# Antibody swaps against a TusA family sulfurtransferase

The target is a TusA family sulfurtransferase from Bacilli.

Target (residues unprefixed): MSVDKVLDVKGLACPMIVKTKKAMDELEPGQVLEIYATDKGAKNDLTAWAKSSGHELLKHEEENGVLKS

Starting Fv (heavy chain H:, light chain L:, each numbered sequentially): VH: EVKLEESGGGLVQPGGSLKLSCAASGFTLGNYVTSWVRQTPDKRLELVAATYSLGGRPYYPDSVKGRFTISRDRAKNTLYLQMSSLKSEDTAMYYCTRSYPDLAFYFEYWGQGTLVTVSA VL: DIVMTQSQKFMSTSVGDRVTVTCKASQNVDDYLAWYQQKPGQSPKGLIYSATTRYSGVPDRFIGSGSGTDFTLTISNVQSGDLAEYFCQQIETNSPTFGAGTKLELK

In silico complex, binder last:
């Protein structure tokens, strides 16, 4: 799977989702963002945000996730 | 209409406790990042507590960590701030705020505030 | 923590003027910056988020600019209702911080 952009937000809580939205907004439809995150509350909010925003969560592992625009 | 209404402020002695309430209407608290921001008498602003929309780990700055606890009652659509071991430097107007999860800490709406005075 | 510096505590202006409020971050915050307005006796109100984006209902004479460490809020055609205190805030980190404020007064 090719990744068009990588976002490292390890250690971030609320700002993680703000930064993810900005990164996704910079992508064209069908492009892929890989995210590195550690905060459990933020990761749960990210999953919910991706679903409600119409982004596809392709992969969700302990320290990374992959979103398709 | 979005509305945030704080209550529970008052005069308290150092070492005392106080619980602030913020009643929300026009939106569901659980869908937003909700926060407490205080403004000291010299007008300085400080975020003192925040939640995630899904109820993840709360944020506290070092100045209040261990002394303040943020919580929500989803049935009452109300945000709380339990304050303990209060110090004179905690004297401030306390505002309830909200932000979208993808615009977290961009404080869209603020309540009118509730005044906490910590004085011997 | 990131220190947000508003070097001018007070600014004097006249109705109809153009005024620029400055804000400097102690390190790069990209465009993760907000501006707030607080009128006398009122709670703060959001004006600008993401450095340049106005909230709905904010007049287009409020213009946010900058990125990185240097930011400005420009108010064109100042109205009497714009006489307030203005605060910047960064949200780049888990520990968001505010500037100390700039109070806009009539000459």
């Amino acid at each position: 799977m090719s990744v068009d952009k990588v976002l490292d937000v390890k250690g971030l809580a609320c700002p993680m989702i703000v930064k993810t939205k900005k990164a996704m907004d910079e992508l064209e439809p069908g492009q892929v963002l890989e995210i590195y995150a550690t905060d459990k509350g933020a990761k749960n909010d990210l999953t919910a945000w991706a679903k409600s925003s119409g982004h596809e969560l392709l992969k969700h592992e302990e320290e990374n996730g992959v979103l398709k625009s | 209409e979005v509305k945030l209404e704080e209550s529970g402020g008052g005069l308290v002695q150092p070492g005392g406790s106080l619980k602030l309430s913020c009643a929300a209407s026009g939106f569901t608290l659980g869908n937003y990042v909700t926060s407490w921001v205080r403004q000291t008498p010299d007008k300085r602003l400080e975020l003192v507590a925040a939640t995630y929309s899904l109820g993840g780990r709360p944020y506290y700055p070092d100045s209040v960590k261990g002394r303040f606890t943020i919580s929500r009652d989803r049935a009452k659509n109300t945000l709380y701030l339990q304050m303990s071991s209060l110090k004179s430097e905690d004297t401030a107007m306390y505002y309830c705020t909200r932000s979208y999860p993808d615009l977290a800490f961009y404080f869209e709406y603020w309540g009118q505030g509730t005044l906490v005075t910590v004085s011997a | 923590d990131i220190v947000m510096t508003q070097s001018q505590k007070f600014m004097s202006t006249s109705v109809g003027d153009r005024v620029t409020v400055t804000c400097k971050a102690s390190q790069n915050v990209d465009d993760y910056l907000a501006w707030y307005q607080q009128k006398p006796g009122q709670s703060p109100k959001g004006l600008i988020y993401s450095a340049t984006t106005r909230y709905s209902g904010v007049p287009d004479r409020f213009i946010g600019s900058g990125s990185g460490t240097d930011f400005t809020l420009t108010i064109s055609n100042v109205q009497s209702g714009d006489l307030a205190e203005y605060f910047c805030q960064q949200i780049e980190t888990n520990s968001p911080t505010f500037g100390a404020g700039t109070k806009l007064e009539l000459k």

All structures and binding outcomes here are computed rather than measured.

## Trial 1

Problem: How are H:Y52R and H:D102N expected to affect binding?

Solution: Binding is likely impaired relative to the starting design. In CDR-H2, H:Y52 lies against A13, C14, G41, A42 and D45 and hydrogen-bonds to the C14 backbone. In CDR-H3, H:D102 meets K21 and hydrogen-bonds to W49. The variant cannot be placed reliably, but losing a broad ring, or an acid near a lysine, could be costly.

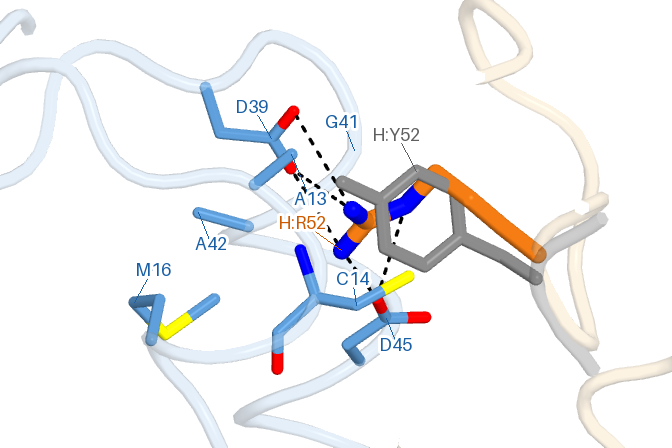
H:Y52R near A13, C14, D39 and D45, with the old side chain gray, the new one orange and target residues blue. In every panel, a dashed line is a polar contact in that particular model; the text goes by what most predictions agree on, which may be fewer bonds.

## Trial 2

Problem: What is the expected effect of H:F105Y with L:E92D?

Solution: They are expected to enhance binding, and both enter the parent sequence. In CDR-H3, H:Y105 adds P15 to the C14 contact that phenylalanine makes. In CDR-L3, the shorter L:D92 keeps the K19 salt bridge and trades packing for a hydrogen bond through its backbone. Either gain may offset the loss of H:Y52's bond to C14.

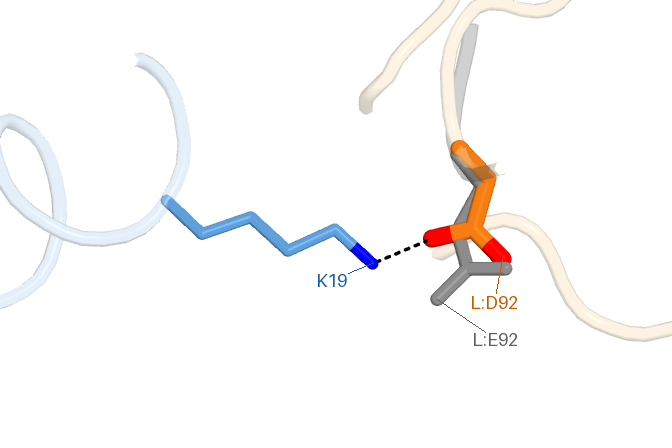
L:E92D beside K19.

## Trial 3

Problem: Is H:Y106L with L:D92F likely to gain or lose affinity?

Solution: It is likely to lose a great deal. H:Y106 in CDR-H3 only grazes V18, whereas L:D92 pairs with K19. No dependable pose emerges. Phenylalanine cannot form that salt bridge, though the leucine may share the blame.

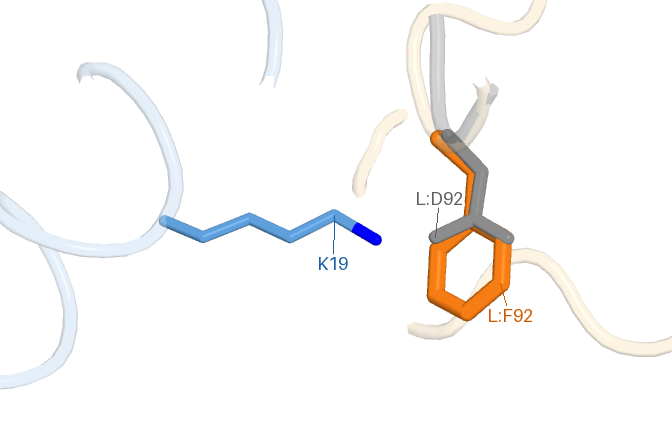
L:D92F beside K19, overlaid on the earlier design's pose.

## Trial 4

Problem: Does L:D31K improve on the parent sequence?

Solution: No, it is a predicted step backward. L:D31 in CDR-L1 forms a salt bridge with K22. The variant's placement is uncertain, but a lysine here presumably turns attraction into repulsion.

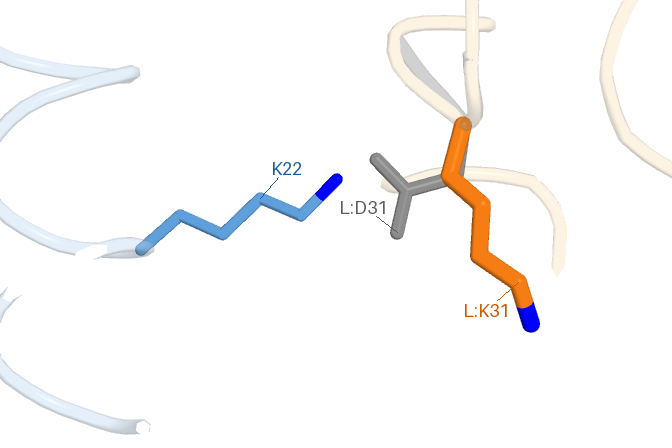
L:D31K beside K22, overlaid on the earlier design's pose.

## Trial 5

Problem: How should L:I91F with L:T93F compare with the parent sequence?

Solution: Binding is likely much impaired. In CDR-L3, L:I91 rests on V18 and L:T93 brushes P15. Two added rings may crowd this helix, although the model offers no trustworthy pose to show it.

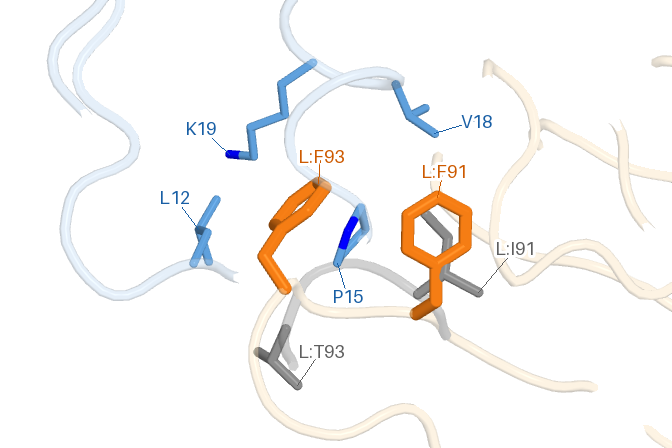
L:I91F and L:T93F near L12, P15, V18 and K19.

## Trial 6

Problem: What effect do we expect from H:S53D with L:N94I?

Solution: We expect sharply diminished binding. H:S53 in CDR-H2 hydrogen-bonds to D45, which an aspartate would probably repel. L:N94 in CDR-L3 touches L12 and A13 and hydrogen-bonds to the backbone of G11 and A13, which isoleucine's side chain cannot do. The new contacts are unresolved, and either swap could be responsible.

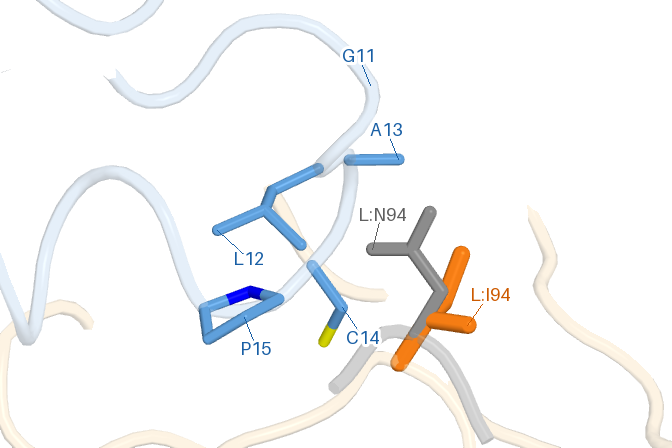
L:N94I beside target residues G11 to P15.

## Trial 7

Problem: Would H:Y105S with L:N94H raise or lower affinity?

Solution: Affinity is predicted to fall steeply. Serine removes the ring covering C14 and P15, while histidine may be too bulky to reproduce asparagine's bonds to G11 and A13. Without a reliable pose, both explanations remain guesses.

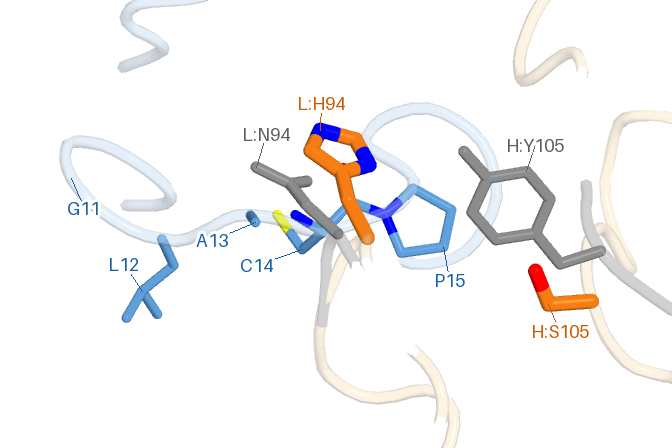
L:N94H and H:Y105S around target residues G11 to P15.

## Trial 8

Problem: Is H:Y105F with L:N94E an improvement?

Solution: No, the prediction is a step backward. H:F105 keeps C14 but lets go of P15. L:E94 reaches P15 and holds L12 and A13, yet loses the G11 hydrogen bond, perhaps because a carboxylate cannot donate one as an amide does. Elsewhere, H:R57 gains a salt bridge to D39, while H:Y52 loses its hydrogen bond to D39 and its contacts with G41 and A42.

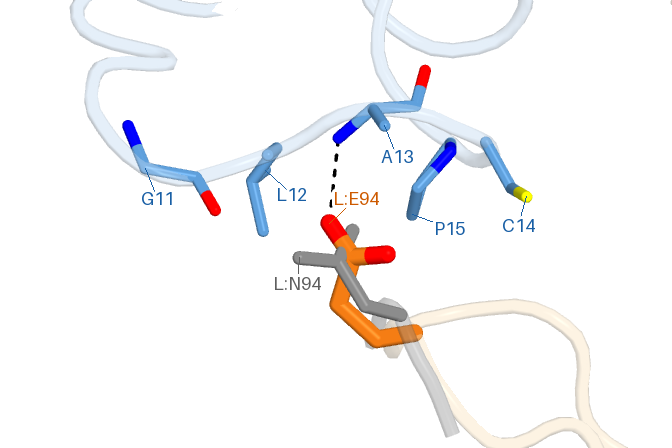
L:N94E beside target residues G11 to P15.

## Trial 9

Problem: What binding outcome is expected for H:Y52Q with L:Y32W?

Solution: It is likely impaired relative to the parent sequence. In CDR-L1, tryptophan covers V18, K19 and K22 just as L:Y32 does. H:Q52, however, retains only C14, dropping the tyrosine's wider packing and D39 hydrogen bond. H:S53 also loses its bonds to D45, and H:L54 shifts from N44 to A48. This points toward the glutamine without proving it.

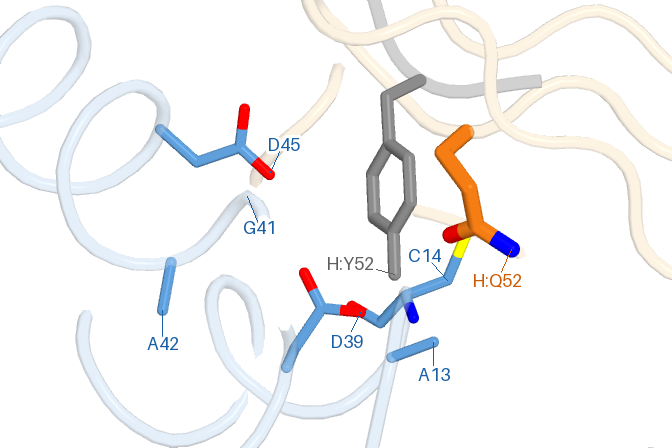
H:Y52Q near A13, C14, D39 and D45.

## Trial 10

Problem: What should H:Y106M with L:D92N do to binding?

Solution: They are expected to diminish it. Methionine replaces a ring that scarcely reaches V18, and asparagine keeps aspartate's shape without its charge. The pose is uncertain, but losing the K19 salt bridge is a plausible cause.

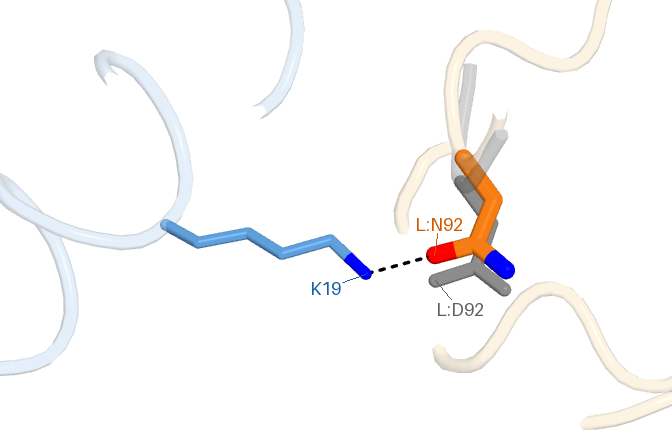
L:D92N beside K19.

## Trial 11

Problem: Is L:D92Y alone likely to gain or lose affinity?

Solution: It is likely to lose affinity. The model cannot settle on a pose, but this time the cost belongs to one position. Every neutral replacement so far accompanies a predicted loss, suggesting that K19 wants an acidic partner.

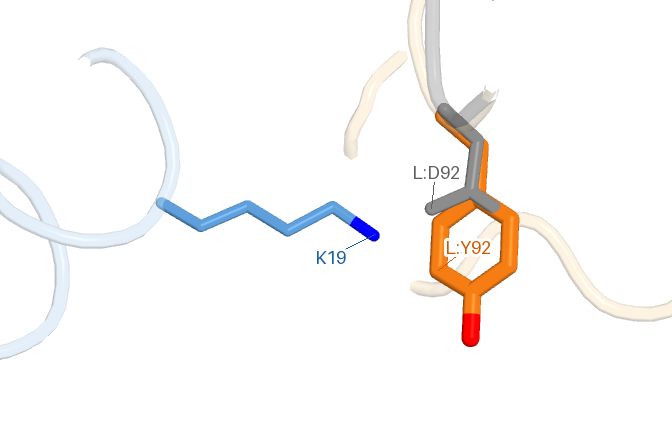
L:D92Y beside K19.

## Trial 12

Problem: Does H:P101F improve on the parent sequence?

Solution: Yes, it is a predicted improvement and is carried forward. The CDR-H3 proline only skims C14, I17, V18 and D45. Phenylalanine settles against I17, D45 and W49, probably burying hydrophobic surface that proline leaves uncovered. H:Y52 moves from G41, A42 and D45 to pack against D39, while H:R57 picks up K40 and H:L103 picks up K21.

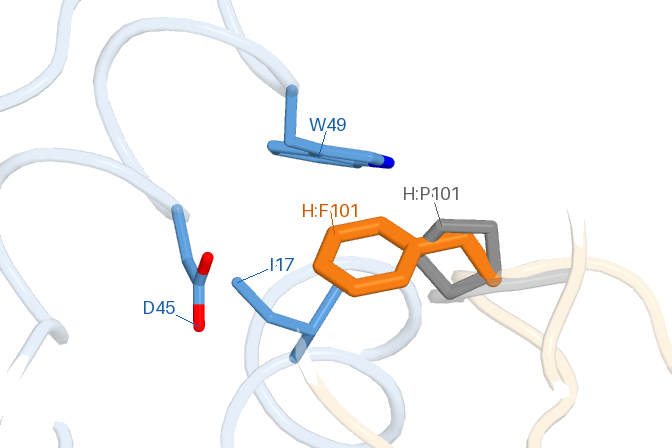
H:P101F among I17, D45 and W49.

## Trial 13

Problem: How is L:Y32K expected to compare with the parent sequence?

Solution: Binding is likely severely impaired. The tyrosine spans V18, K19 and K22 along one helix. Lysine gives up that flat surface and would bring positive charge near two target lysines, a reasonable explanation even though no credible pose emerges.

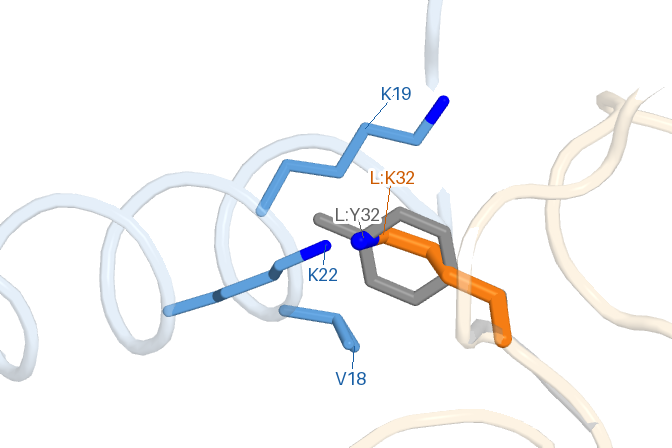
L:Y32K near V18, K19 and K22, overlaid on the earlier design's pose.

## Trial 14

Problem: What is the expected effect of H:A104G with H:Y105G?

Solution: They are expected to diminish binding greatly. H:G104, like the alanine, only brushes C14 and V18, but H:G105 gives up the ring's packing on C14. H:Y52 also releases D39, and H:R57 releases K40. The missing ring may be the cause, and adjacent glycines may loosen CDR-H3.

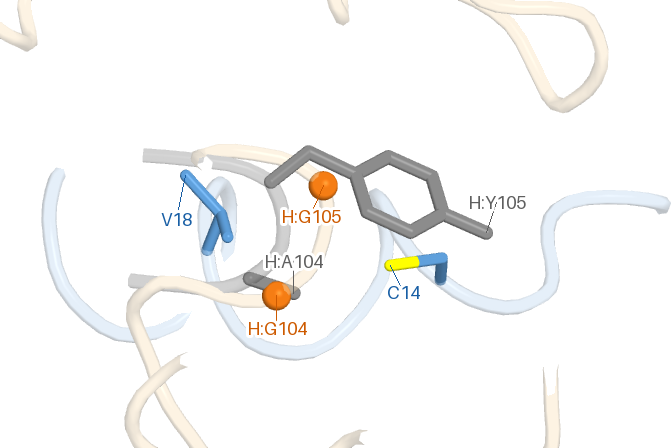
H:A104G and H:Y105G near C14 and V18.

## Trial 15

Problem: Would H:Y52A with L:T93L gain or lose affinity?

Solution: It would likely lose affinity. Alanine keeps C14 but cannot reach A13 or D39, and leucine merely grazes L12 and P15. The H:R57 contact with K40 and the H:L103 contact with K21 also disappear. All three replacements of H:Y52 accompany predicted losses, although each comes with a second swap.

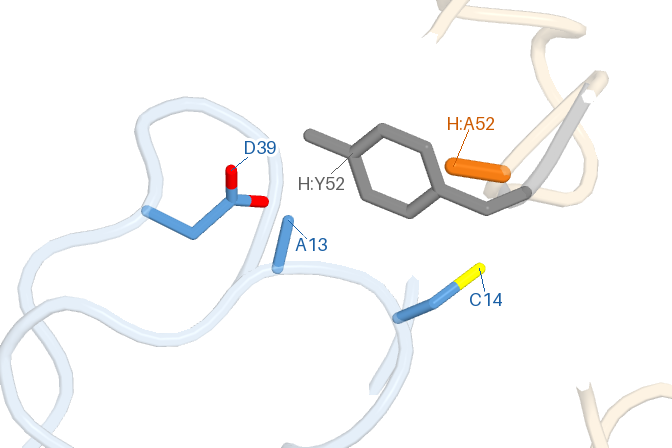
H:Y52A near A13, C14 and D39.

## Trial 16

Problem: Is H:L103T an improvement?

Solution: No, it is predicted to be a large step backward. The CDR-H3 leucine leans on K21, whereas threonine just brushes V18. H:R57 loses K40, yet H:Y52 regains its C14 hydrogen bond, and both H:Y52 and H:L54 gain packing on D45. These mixed changes do not explain so large a drop, and a small, branched, polar residue may simply support the loop poorly.

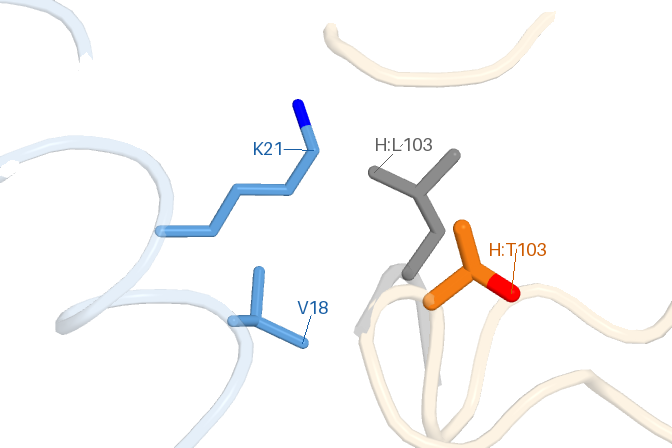
H:L103T near V18 and K21.

## Trial 17

Problem: What binding outcome is expected for H:G55A with H:A104G?

Solution: It is likely improved relative to the parent sequence, and both swaps stay. Position H:55 in CDR-H2 makes no lasting target contact with either residue, H:G104 still only grazes C14 and V18, and H:L103 loses K21. The contacts do not explain the gain. Since H:A104G is tolerated here, H:Y105G becomes the stronger suspect in trial 14.

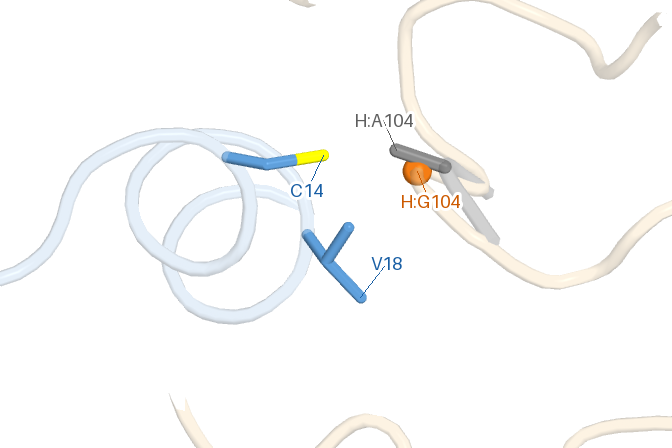
H:A104G near C14 and V18.

## What this target wants

The best design carries H:G55A, H:P101F, H:A104G, H:F105Y and L:E92D. It is predicted to bind far better than the start, with moderate confidence in the modelled interface.

Final sequence: VH: EVKLEESGGGLVQPGGSLKLSCAASGFTLGNYVTSWVRQTPDKRLELVAATYSLAGRPYYPDSVKGRFTISRDRAKNTLYLQMSSLKSEDTAMYYCTRSYFDLGYYFEYWGQGTLVTVSA VL: DIVMTQSQKFMSTSVGDRVTVTCKASQNVDDYLAWYQQKPGQSPKGLIYSATTRYSGVPDRFIGSGSGTDFTLTISNVQSGDLAEYFCQQIDTNSPTFGAGTKLELK

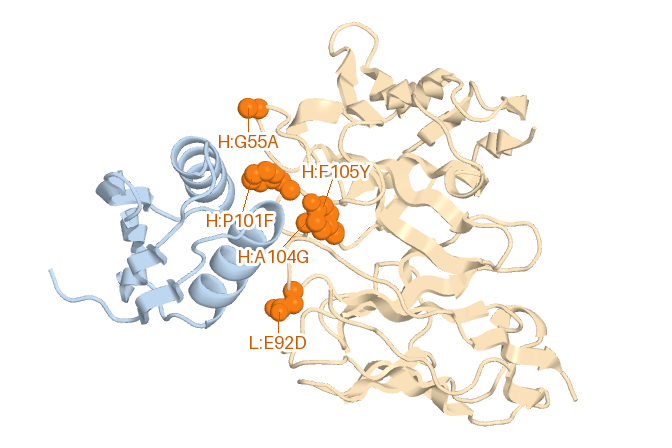
The final complex, with the target pale blue, the binder pale orange and side chains that differ from the start as orange spheres.

The predictions favor acids facing the helical lysines: L:D31 for K22 and L:D92 for K19. They favor aromatic rings at H:F101 for I17 and W49, and at L:Y32 for V18, K19 and K22, along with leucine over threonine at H:103. Single swaps support each of these.

Paired swaps suggest, less firmly, keeping H:Y52 against A13, C14 and D39, H:Y105 on C14, a compact L:I91 on V18, and the L:N94 amide at the G11 and A13 backbone. Hydrogen bonds from H:D102 to W49 and from the H:L54 backbone to D45, plus the H:R57 salt bridge to D39, complete the modelled interface.

The predictions disfavor lysine at L:31 or L:32, a neutral residue at L:92, and probably small side chains at H:52 or H:105.